The target is a DinB-like domain-containing protein from Chloroflexota.

Target sequence: MPTRDENLATVRRIRNDLTGLLEGMDYCLDWRDGENWCAREVLYHLVDTPEGGIGSVIAGVLDGTRDEITILPDANNMTPERMAADIDEVLAGPLTILQTAEDAIAAASDADFADKTAMAHLPHRDIHETRTAQAFIDGLERHWGEHLNQLRTIRETLGV

Starting antibody Fv, with each chain numbered sequentially: VH: QVQLVQSGAEVKKPGASVKVSCKASGYTFTYYDMQWVRQAPGQGLEWMGEITPKENIKEYTENFKDRVTMTRDTSTSTVYMELSSLRSEDTAVYYCARENVPGIFDFYLDVWGQGTLVTVSS VL: DIQMTQSPSSLSASVGDRVTITCGASENIKGFLNWYQQKPGKAPKLLIYGADNLYDGVPSRFSGSGSGTDFTLTISSLQPEDFATYYCQNAFNLPLTFGQGTKVEIK

The predicted pose of the binder on its target:
């Protein structure tokens, strides 16, 4: 079972990787390799998945205010505002999500990560399972890590 | 009944291409990703890549990215895997498999096609 | 890429035996580990997902455990239909690498 400090280190590493990967990408947020997502779409997907962002889920599970979450298929709802957002605006959502997660983890005890739980629903797949706060943190690491690798690939292809 | 039905066995010469189909039924095709896994005779399982049918997004392993193309037809609920520049070591059974997992939790391959034997012989 | 190493490569056992198969990951994959069963000439079937969750319809004699880098599949009382090859799979990140397999044979 990861400690509070280990979970904090995970979130801080993700923040550092994200901000580093977006350096110098101001003018290529919309570049795409064929039909794959562009950086803008990847970042708004992180904001939308799950609805309300994973940071508020982690916070609500850890502080006991949330005992259920519904997770819908992959999303990156591109409103006119999101399509027009500059890099600072595009980063603001993900950075706020990570800060919310970090603050919640910092306020928790080591026991909370195993002891606090919520029911996770994926109704389109008929999945209804109890998950620990640690499972949501592990999910953040896996899911965001996958998408950070997408950003890394975009960056490498462009030579930025 | 959730089911994946693949096209029949193929015999090919080195340098040719093969296109394997995988038709899905019994579920909402665009709600799940589709994976491709191959197995050479007497060998283990090798993951080749995935396609997200709703968005038409593809991810391939490094070993195959230059030779594989995955496509889908949402009107027939069918995915396709095309492997080009075939070599004798591409002789294998090719499986499609449905991914049943949330984007932030565990994911697993819960329904598999019956497999398609592709034999590459000189 | 994350490498998955199974042990043993094969084993012989009798009906009723307790069988244990291990899977090691080259990196920490948390609990994102699946187990599959494959019989000759058939597609694999899912047994366990997320290290320890029994898939629907799988007999309760199958169980999984572990986290991080070390995982175990256990068959508490081997049945005739359990003679097959078993594969673990990394489900933490792409590529979804498989272990090399463990063949369970009748003694």
């Amino acid at each position: 079972m990861p400690t509070r400090d280990e979970n904090l280190a995970t979130v801080r590493r993700i923040r550092n990787d994200l901000t580093g990967l977006l350096e110098g990408m101001d003018y290529c947020l919309d570049w795409r390799d064929g039909e794959n997502w562009c950086a803008r779409e990847v970042l708004y997907h992180l904001v939308d998945t799950p609805e309300g962002g994973i940071g508020s889920v982690i916070a609500g599970v850890l502080d006991g205010t949330r005992d259920e979450i519904t997770i819908l298929p992959d999303a990156n709802n591109m409103t006119p505002e999101r399509m027009a957002a500059d890099i600072d605006e595009v980063l603001a959502g993900p950075l706020t999500i990570l800060q919310t997660a970090e603050d919640a983890i910092a306020a928790a005890s080591d026991a909370d990560f195993a002891d606090k739980t919520a029911m996770a629903h994926l109704p389109h797949r008929d999945i209804h399972e109890t998950r620990t706060a640690q499972a949501f943190i592990d999910g953040l690491e896996r899911h965001w890590g996958e998408h950070l690798n997408q950003l890394r690939t975009i960056r490498e292809t462009l030579g930025v | 009944q959730v089911q994946l039905v693949q096209s029949g066995a193929e015999v090919k010469k080195p340098g040719a291409s093969v296109k394997v189909s995988c038709k899905a039924s019994g579920y909402t095709f665009t709600y799940y990703d589709m994976q491709w896994v191959r197995q050479a005779p007497g060998q283990g399982l090798e993951w080749m890549g995935e396609i997200t049918p709703k968005e038409n997004i593809k991810e391939y392993t490094e070993n195959f990215k230059d030779r594989v193309t995955m496509t889908r037809d949402t009107s027939t609920s069918t995915v396709y895997m095309e492997l080009s520049s075939l070599r004798s070591e591409d002789t294998a059974v090719y499986y499609c498999a449905r991914e049943n997992v949330p984007g932030i939790f565990d994911f697993y391959l819960d329904v598999w096609g019956q497999g398609t034997l592709v034999t590459v012989s000189s | 890429d994350i490498q998955m190493t199974q042990s043993p490569s094969s084993l012989s056992a009798s009906v009723g035996d307790r069988v244990t198969i291990t899977c090691g990951a080259s990196e920490n994959i948390k609990g994102f580990l699946n187990w599959y069963q494959q019989k000759p000439g058939k597609a694999p079937k899912l047994l366990i997902y997320g290290a320890d969750n029994l898939y629907d319809g799988v007999p309760s004699r199958f169980s999984g455990s572990g986290s991080g880098t070390d995982f175990t599949l256990t068959i508490s009382s081997l049945q005739p239909e359990d003679f097959a090859t078993y594969y673990c799979q990394n489900a933490f990140n792409l590529p979804l690498t498989f272990g090399q397999g463990t063949k369970v044979e009748i003694k």

The structures and binding outcomes described here are computed predictions, with no affinity measurements behind them.

## Variant 1

This variant carried heavy-chain E59Y+V101Q. Glu59 in CDR-H2 had grazed target Gln150, and the backbone of Val101 in CDR-H3 had hydrogen-bonded to target Arg125. Predicted binding was essentially unchanged, so the starting design remained the running best. Tyr59 made no lasting contact, and Gln101 only brushed the target. Heavy-chain Asn100 gained a hydrogen bond to Arg125, perhaps compensating for the lost one.

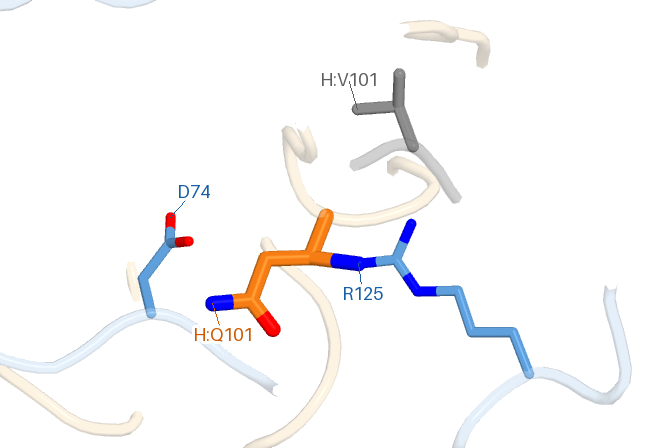
Heavy-chain V101Q near target Asp74 and Arg125, with the old side chain overlaid in gray, the new one in orange and target residues in blue. Here and below, any dashes link polar atoms that lie close in one sampled model; the text follows the consensus of the predictions, so the two can differ.

## Variant 2

Heavy-chain F105A was paired with light-chain K30N. Phe105 in CDR-H3 had packed against target Ile71, Ala120, Arg131 and Phe136, while Lys30 in CDR-L1 had formed a salt bridge with target Glu141. The variant was predicted to bind far more weakly and was discarded. It had no reliable binding orientation. Losing a well-packed ring and a charge pair together was the likely cause.

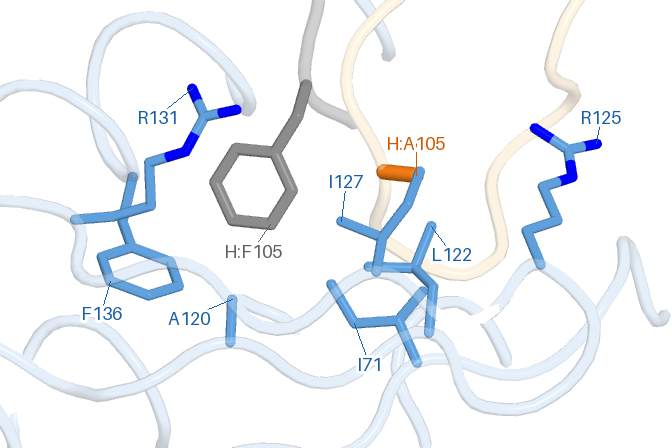
Heavy-chain F105A superimposed on the earlier complex, among target residues including Ile71, Ala120, Arg131 and Phe136.

## Variant 3

Heavy-chain I104F+F107Y altered two CDR-H3 residues. Ile104 had packed against target Pro50, Ile54, Ile71 and His143, and Phe107 against target Arg142. This variant was predicted to bind more tightly and became the running best.

Phe104 kept those partners and also reached target Thr49, Gly139 and Leu140, suggesting that the larger ring filled a mostly nonpolar pocket better. Tyr107 still lay against Arg142, which gained hydrogen bonds to the backbones of light-chain Ala91 and Phe92 and lost one to heavy-chain Phe105. Heavy-chain Asn100 also bonded to target Arg125. Neither mutation was tested alone.

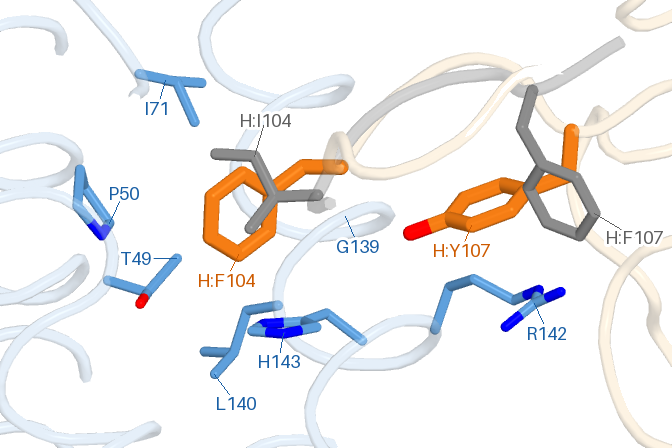
Heavy-chain I104F+F107Y with target residues including Pro50, Ile71, Arg142 and His143.

## Variant 4

Heavy-chain E59D was combined with light-chain F92V. Glu59 had only skimmed target Gln150, whereas Phe92 in CDR-L3 had packed against target Glu141 and Arg142. Predicted binding was much weaker, and neither mutation was kept. The complex could not be modelled with confidence. Since position 59 had tolerated tyrosine in variant 1, loss of the broad Phe92 ring seemed the likelier cause.

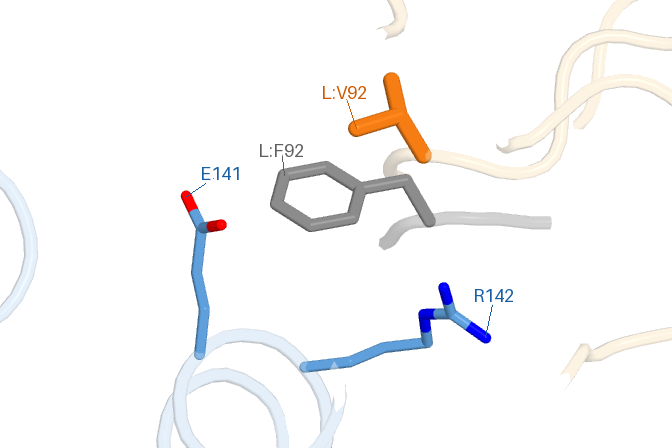
Light-chain F92V beside target Glu141 and Arg142.

## Variant 5

Heavy-chain N100Y+light-chain Y49L replaced a CDR-H3 asparagine hydrogen-bonded to target Arg125 and a framework tyrosine in marginal contact with target Glu129. The pair was predicted to bind far more weakly and was dropped. Tyr100 packed against target Leu122 and Arg125, and Leu49 had no stable partner. Both heavy-chain positions 100 and 101 lost their hydrogen bonds to Arg125, so the bulky ring may have disturbed the fit there.

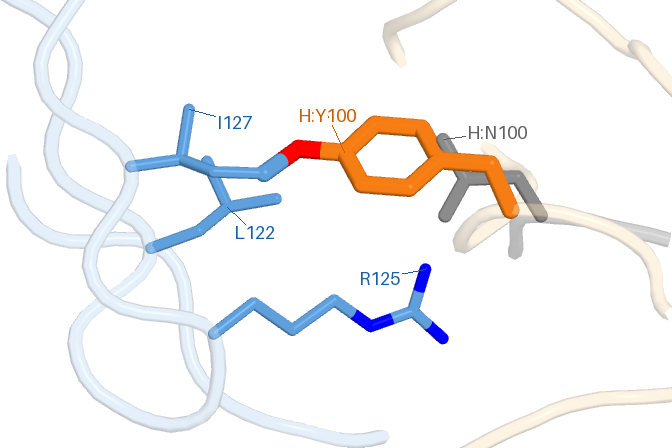
Heavy-chain N100Y near target Leu122, Arg125 and Ile127.

## Variant 6

Heavy-chain T52L+N56G changed CDR-H2, where Thr52 had made no consistent target contact and Asn56 had hydrogen-bonded to target Glu35. The variant was predicted to bind more tightly and took over as the running best.

Leu52 remained off the target, and Gly56 only grazed the loop bearing Glu35 and Asn36. Heavy-chain Pro102 gained packing against target Ile127, while heavy-chain Asn100 lost its hydrogen bond. These contacts did not readily explain the gain, although glycine's backbone freedom may have helped CDR-H2 settle.

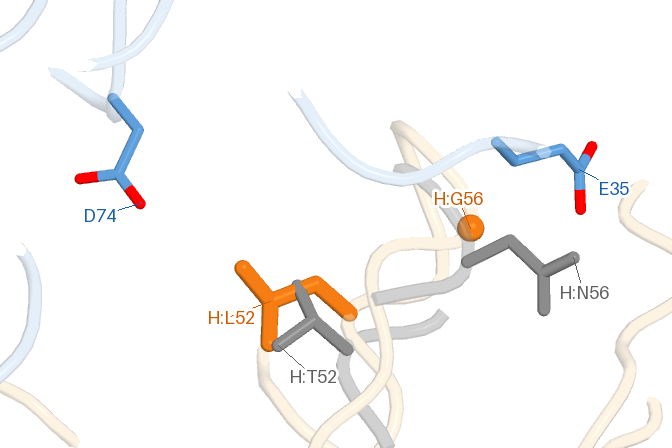
Heavy-chain T52L+N56G with target Glu35 and Asp74.

## Variant 7

In heavy-chain I57D+light-chain F92R, charges replaced two hydrophobic residues. Ile57 in CDR-H2 had packed against target Asn36 and Trp37, and Phe92 against target Glu141 and Arg142. Much weaker binding was predicted, leaving the running best unchanged.

Asp57 hydrogen-bonded to target Gln150 and the Trp37 backbone. Arg92 formed a salt bridge with Glu141 but also approached the positively charged target Arg13. The new polar contacts probably did not repay the cost of stripping water from charged groups and losing hydrophobic surface.

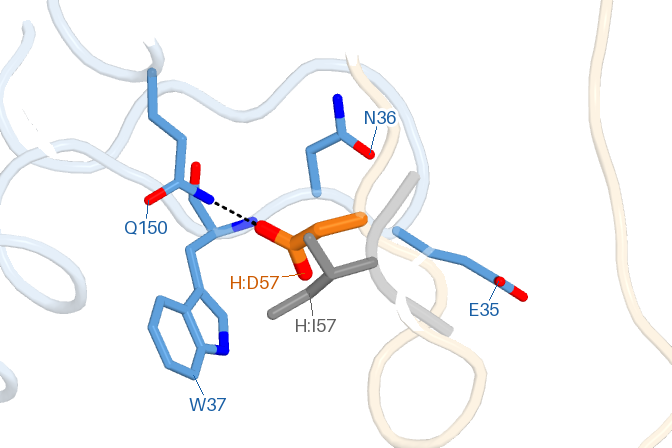
Heavy-chain I57D with target Glu35, Asn36, Trp37 and Gln150.

## Variant 8

Heavy-chain K58L+light-chain K30Y replaced two lysines, which had formed salt bridges with target Glu35 (Lys58, CDR-H2) and Glu141 (Lys30). The variant was predicted to bind far more weakly and was set aside. Neither new residue held a contact, and the antibody sat differently on the target, suggesting that one or both charge pairs had helped orient it.

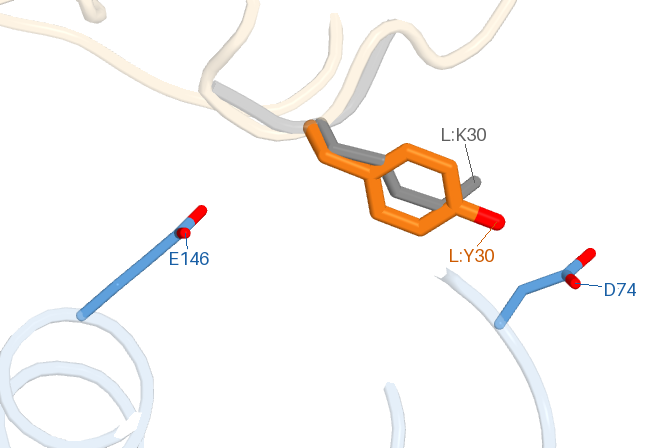
Light-chain K30Y with target Asp74 and Glu146, the earlier binder superimposed on the variant's complex.

## Variant 9

Heavy-chain D106W accompanied light-chain F92R. Asp106 in CDR-H3 had formed a salt bridge with target Arg131 while lying near the like-charged target Glu129, and Phe92 had covered target Glu141 and Arg142. Predicted binding weakened sharply, and the pair was rejected. No dependable binding mode emerged. Because F92R had also featured in variant 7, the loss could not be assigned to the tryptophan alone.

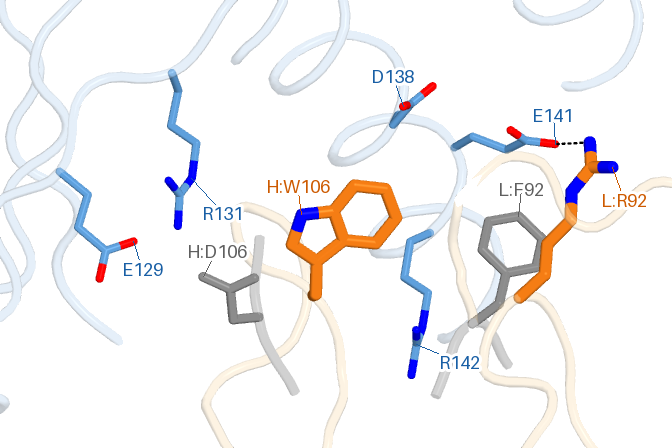
Heavy-chain D106W+light-chain F92R with target Glu129, Arg131, Asp138, Glu141 and Arg142.

## Variant 10

Heavy-chain P102I was joined by light-chain N53R. Pro102 in CDR-H3 had packed against the target strand residues Leu122 and Ile127, and Asn53 in CDR-L2 had no regular partner. Tighter binding was predicted, making this variant the running best.

Ile102 packed against Ile127 alone, and heavy-chain Asn100 recovered its hydrogen bond to target Arg125. Arg53 lay near target Arg131, a nominally repulsive pairing. Replacing the rigid proline may have let CDR-H3 fit better, but the contacts gave no clear explanation.

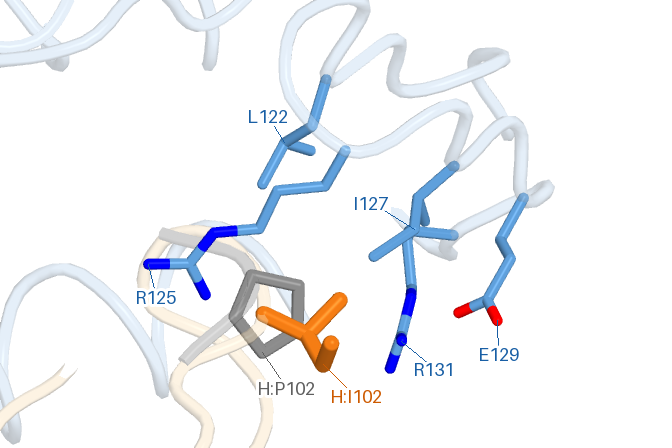
Heavy-chain P102I among target residues including Leu122, Arg125 and Ile127.

## Variant 11

Heavy-chain G103D+Y107N altered a CDR-H3 glycine that had brushed target Ile71 and Leu122 and the ring lying against target Arg142. The variant was predicted to bind more weakly and was not retained. Asp103 packed against target Thr49 and His143 but came near the negatively charged target Asp74, and Asn107 exchanged packing on Arg142 for a hydrogen bond. Heavy-chain Phe104 lost contact with Ile71, possibly because its new neighbor shifted the loop.

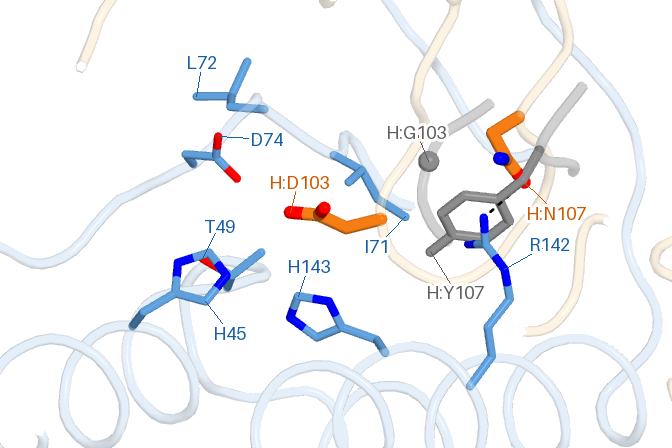
Heavy-chain G103D+Y107N with target residues including Thr49, Ile71, Asp74, Arg142 and His143.

## Variant 12

Heavy-chain G103V+light-chain F92E changed the same lightly contacting glycine and the ring covering target Glu141 and Arg142. Binding was predicted to be weaker, and the running best stood. Val103 packed against target His143, but Glu92 scarcely reached Arg142 and formed no salt bridge with it. Lost aromatic packing was a plausible cause, as was a preference for glycine at position 103.

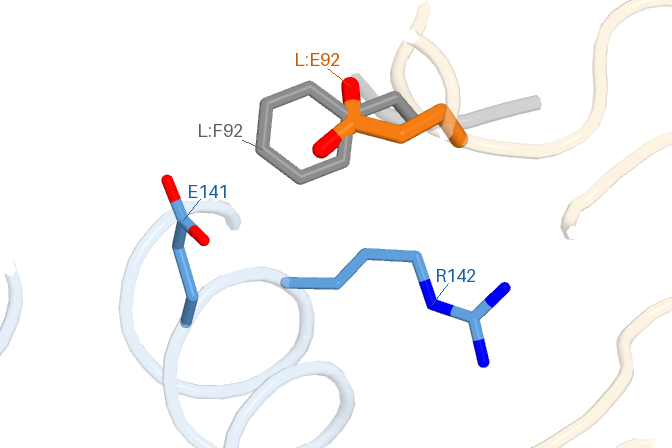
Light-chain F92E beside target Glu141 and Arg142.

## Variant 13

Heavy-chain E55R was tested with light-chain L94V. Glu55 in CDR-H2 had sat near the like-charged target Asp74, and Leu94 in CDR-L3 had no persistent contact. This combination was predicted to bind more weakly and was discarded.

Arg55 packed against target Trp37 but approached target Arg32, trading one repulsion for another, while Val94 stayed off the target. Heavy-chain Lys58 lost its salt bridge to target Glu35 and its backbone hydrogen bond to target Asn36, which may have accounted for the decline.

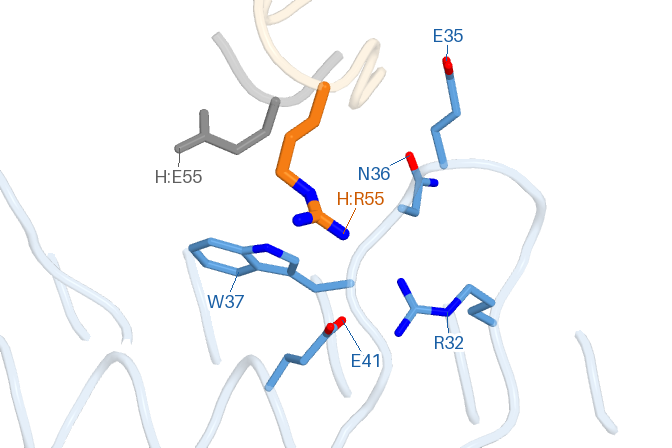
Heavy-chain E55R with target residues including Arg32, Glu35, Asn36 and Trp37.

## Variant 14

Heavy-chain G56T+light-chain F32Y enlarged two residues. Gly56 had skimmed target Glu35 and Asn36, and Phe32 in CDR-L1 had packed against target Asp138 and Arg142. Far weaker binding was predicted, so neither mutation was carried forward. The antibody could not be placed reliably. Branched threonine may have strained CDR-H2, or the added hydroxyl of Tyr32 may have crowded the target helix.

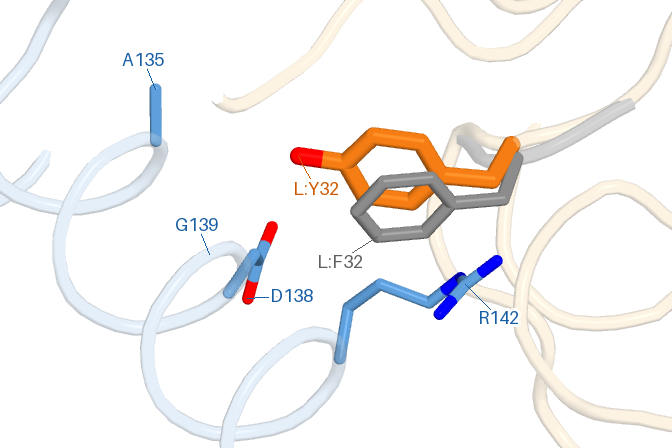
Light-chain F32Y superimposed on the earlier complex, beside target Ala135, Asp138, Gly139 and Arg142.

## Variant 15

Heavy-chain D106M+light-chain F32M replaced the salt-bridge partner of target Arg131 and the ring against target Asp138 and Arg142. The variant was predicted to bind more weakly and was dropped. Met32 kept both contacts, but Met106 only grazed Arg142. That arginine's hydrogen bonds moved from light-chain Ala91 and Phe92 to heavy-chain Gly103 and Tyr107. This rearrangement and the missing salt bridge could both have contributed.

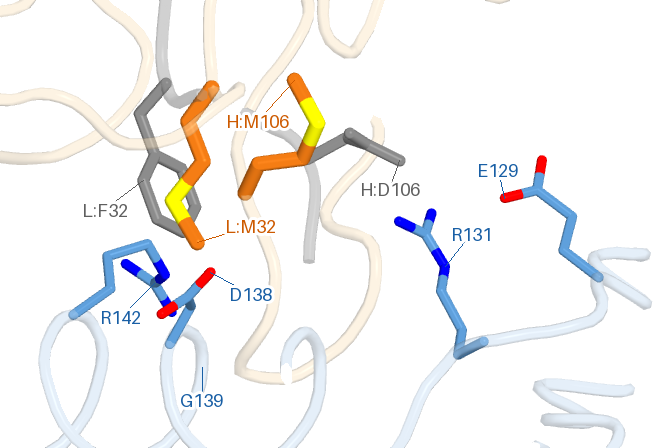
Heavy-chain D106M+light-chain F32M with target residues including Arg131, Asp138 and Arg142.

## Variant 16

Heavy-chain Y32R+D106A changed a CDR-H1 tyrosine in light contact with target Arg125 and the aspartate paired with target Arg131. Predicted binding was much weaker, and the pair was rejected. The new Arg32 pressed against Arg125, and Ala106 made no lasting contact. Adding a repulsion while removing an attraction probably explained the loss.

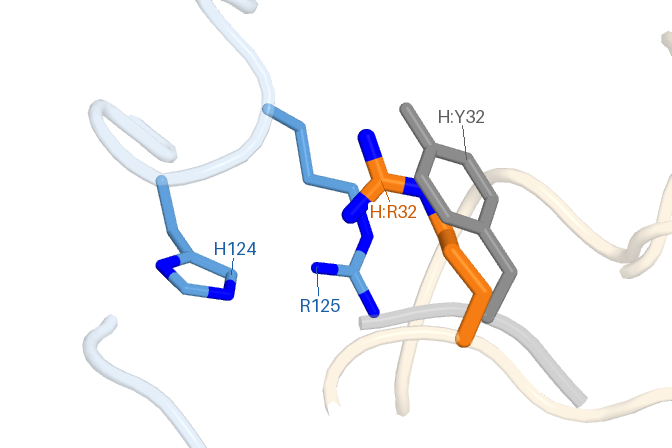
Heavy-chain Y32R near target His124 and Arg125.

## Variant 17

Heavy-chain G56R+I102Y replaced the glycine beside target Glu35 and Asn36 and the isoleucine packed against target Ile127. The variant was predicted to bind more weakly and was not kept. Arg56 packed against Glu35 and Asn36 without forming a salt bridge. Tyr102 left Ile127 and only brushed target Leu122 and Arg125. Lost aliphatic packing, reduced backbone freedom at position 56, or both may have been responsible.

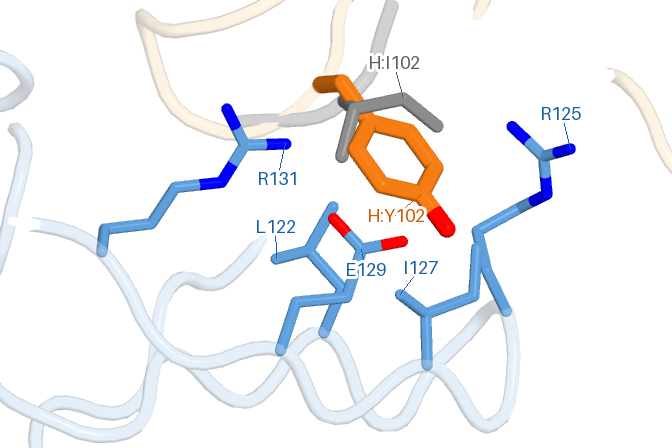
Heavy-chain I102Y among target residues including Leu122, Arg125 and Ile127.

## What the predictions favored

The best design overall was variant 10, which carried heavy-chain T52L+N56G+P102I+I104F+F107Y and light-chain N53R. It was predicted to bind far more tightly than the starting design, with a confidently modelled interface.

Final sequence: VH: QVQLVQSGAEVKKPGASVKVSCKASGYTFTYYDMQWVRQAPGQGLEWMGEILPKEGIKEYTENFKDRVTMTRDTSTSTVYMELSSLRSEDTAVYYCARENVIGFFDYYLDVWGQGTLVTVSS VL: DIQMTQSPSSLSASVGDRVTITCGASENIKGFLNWYQQKPGKAPKLLIYGADRLYDGVPSRFSGSGSGTDFTLTISSLQPEDFATYYCQNAFNLPLTFGQGTKVEIK

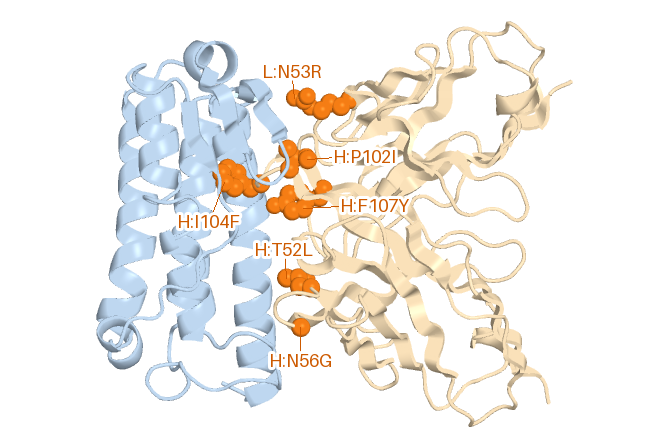
The final complex, with the target in pale blue, the binder in pale orange and side chains that differ from the start as orange spheres.

Because mutations came in pairs, individual preferences remained inferences. The predictions favored a hydrophobic CDR-H3 core, with heavy-chain Phe104 against target Pro50, Ile54, Ile71, Gly139 and His143, Phe105 against Ile71, Ala120 and Phe136, and aliphatic Ile102 against Ile127. They also favored aromatic rings around target Arg142, supplied by heavy-chain Tyr107 and light-chain Phe32 and Phe92, and a hydrophobic heavy-chain Ile57 against target Trp37.

Around this packing, the predictions favored complementary polar groups: heavy-chain Asp106 for target Arg131, heavy-chain Lys58 for target Glu35, light-chain Lys30 for target Glu141, and heavy-chain Asn100 with the Val101 backbone for target Arg125. Glycine appeared to suit heavy-chain positions 56 and 103.

The changes to avoid were removing those salt bridges, replacing the packed rings with small or charged residues, and placing bulk or positive charge against target Arg125. Extra polar contacts did not rescue predicted binding in variants that gave up hydrophobic packing.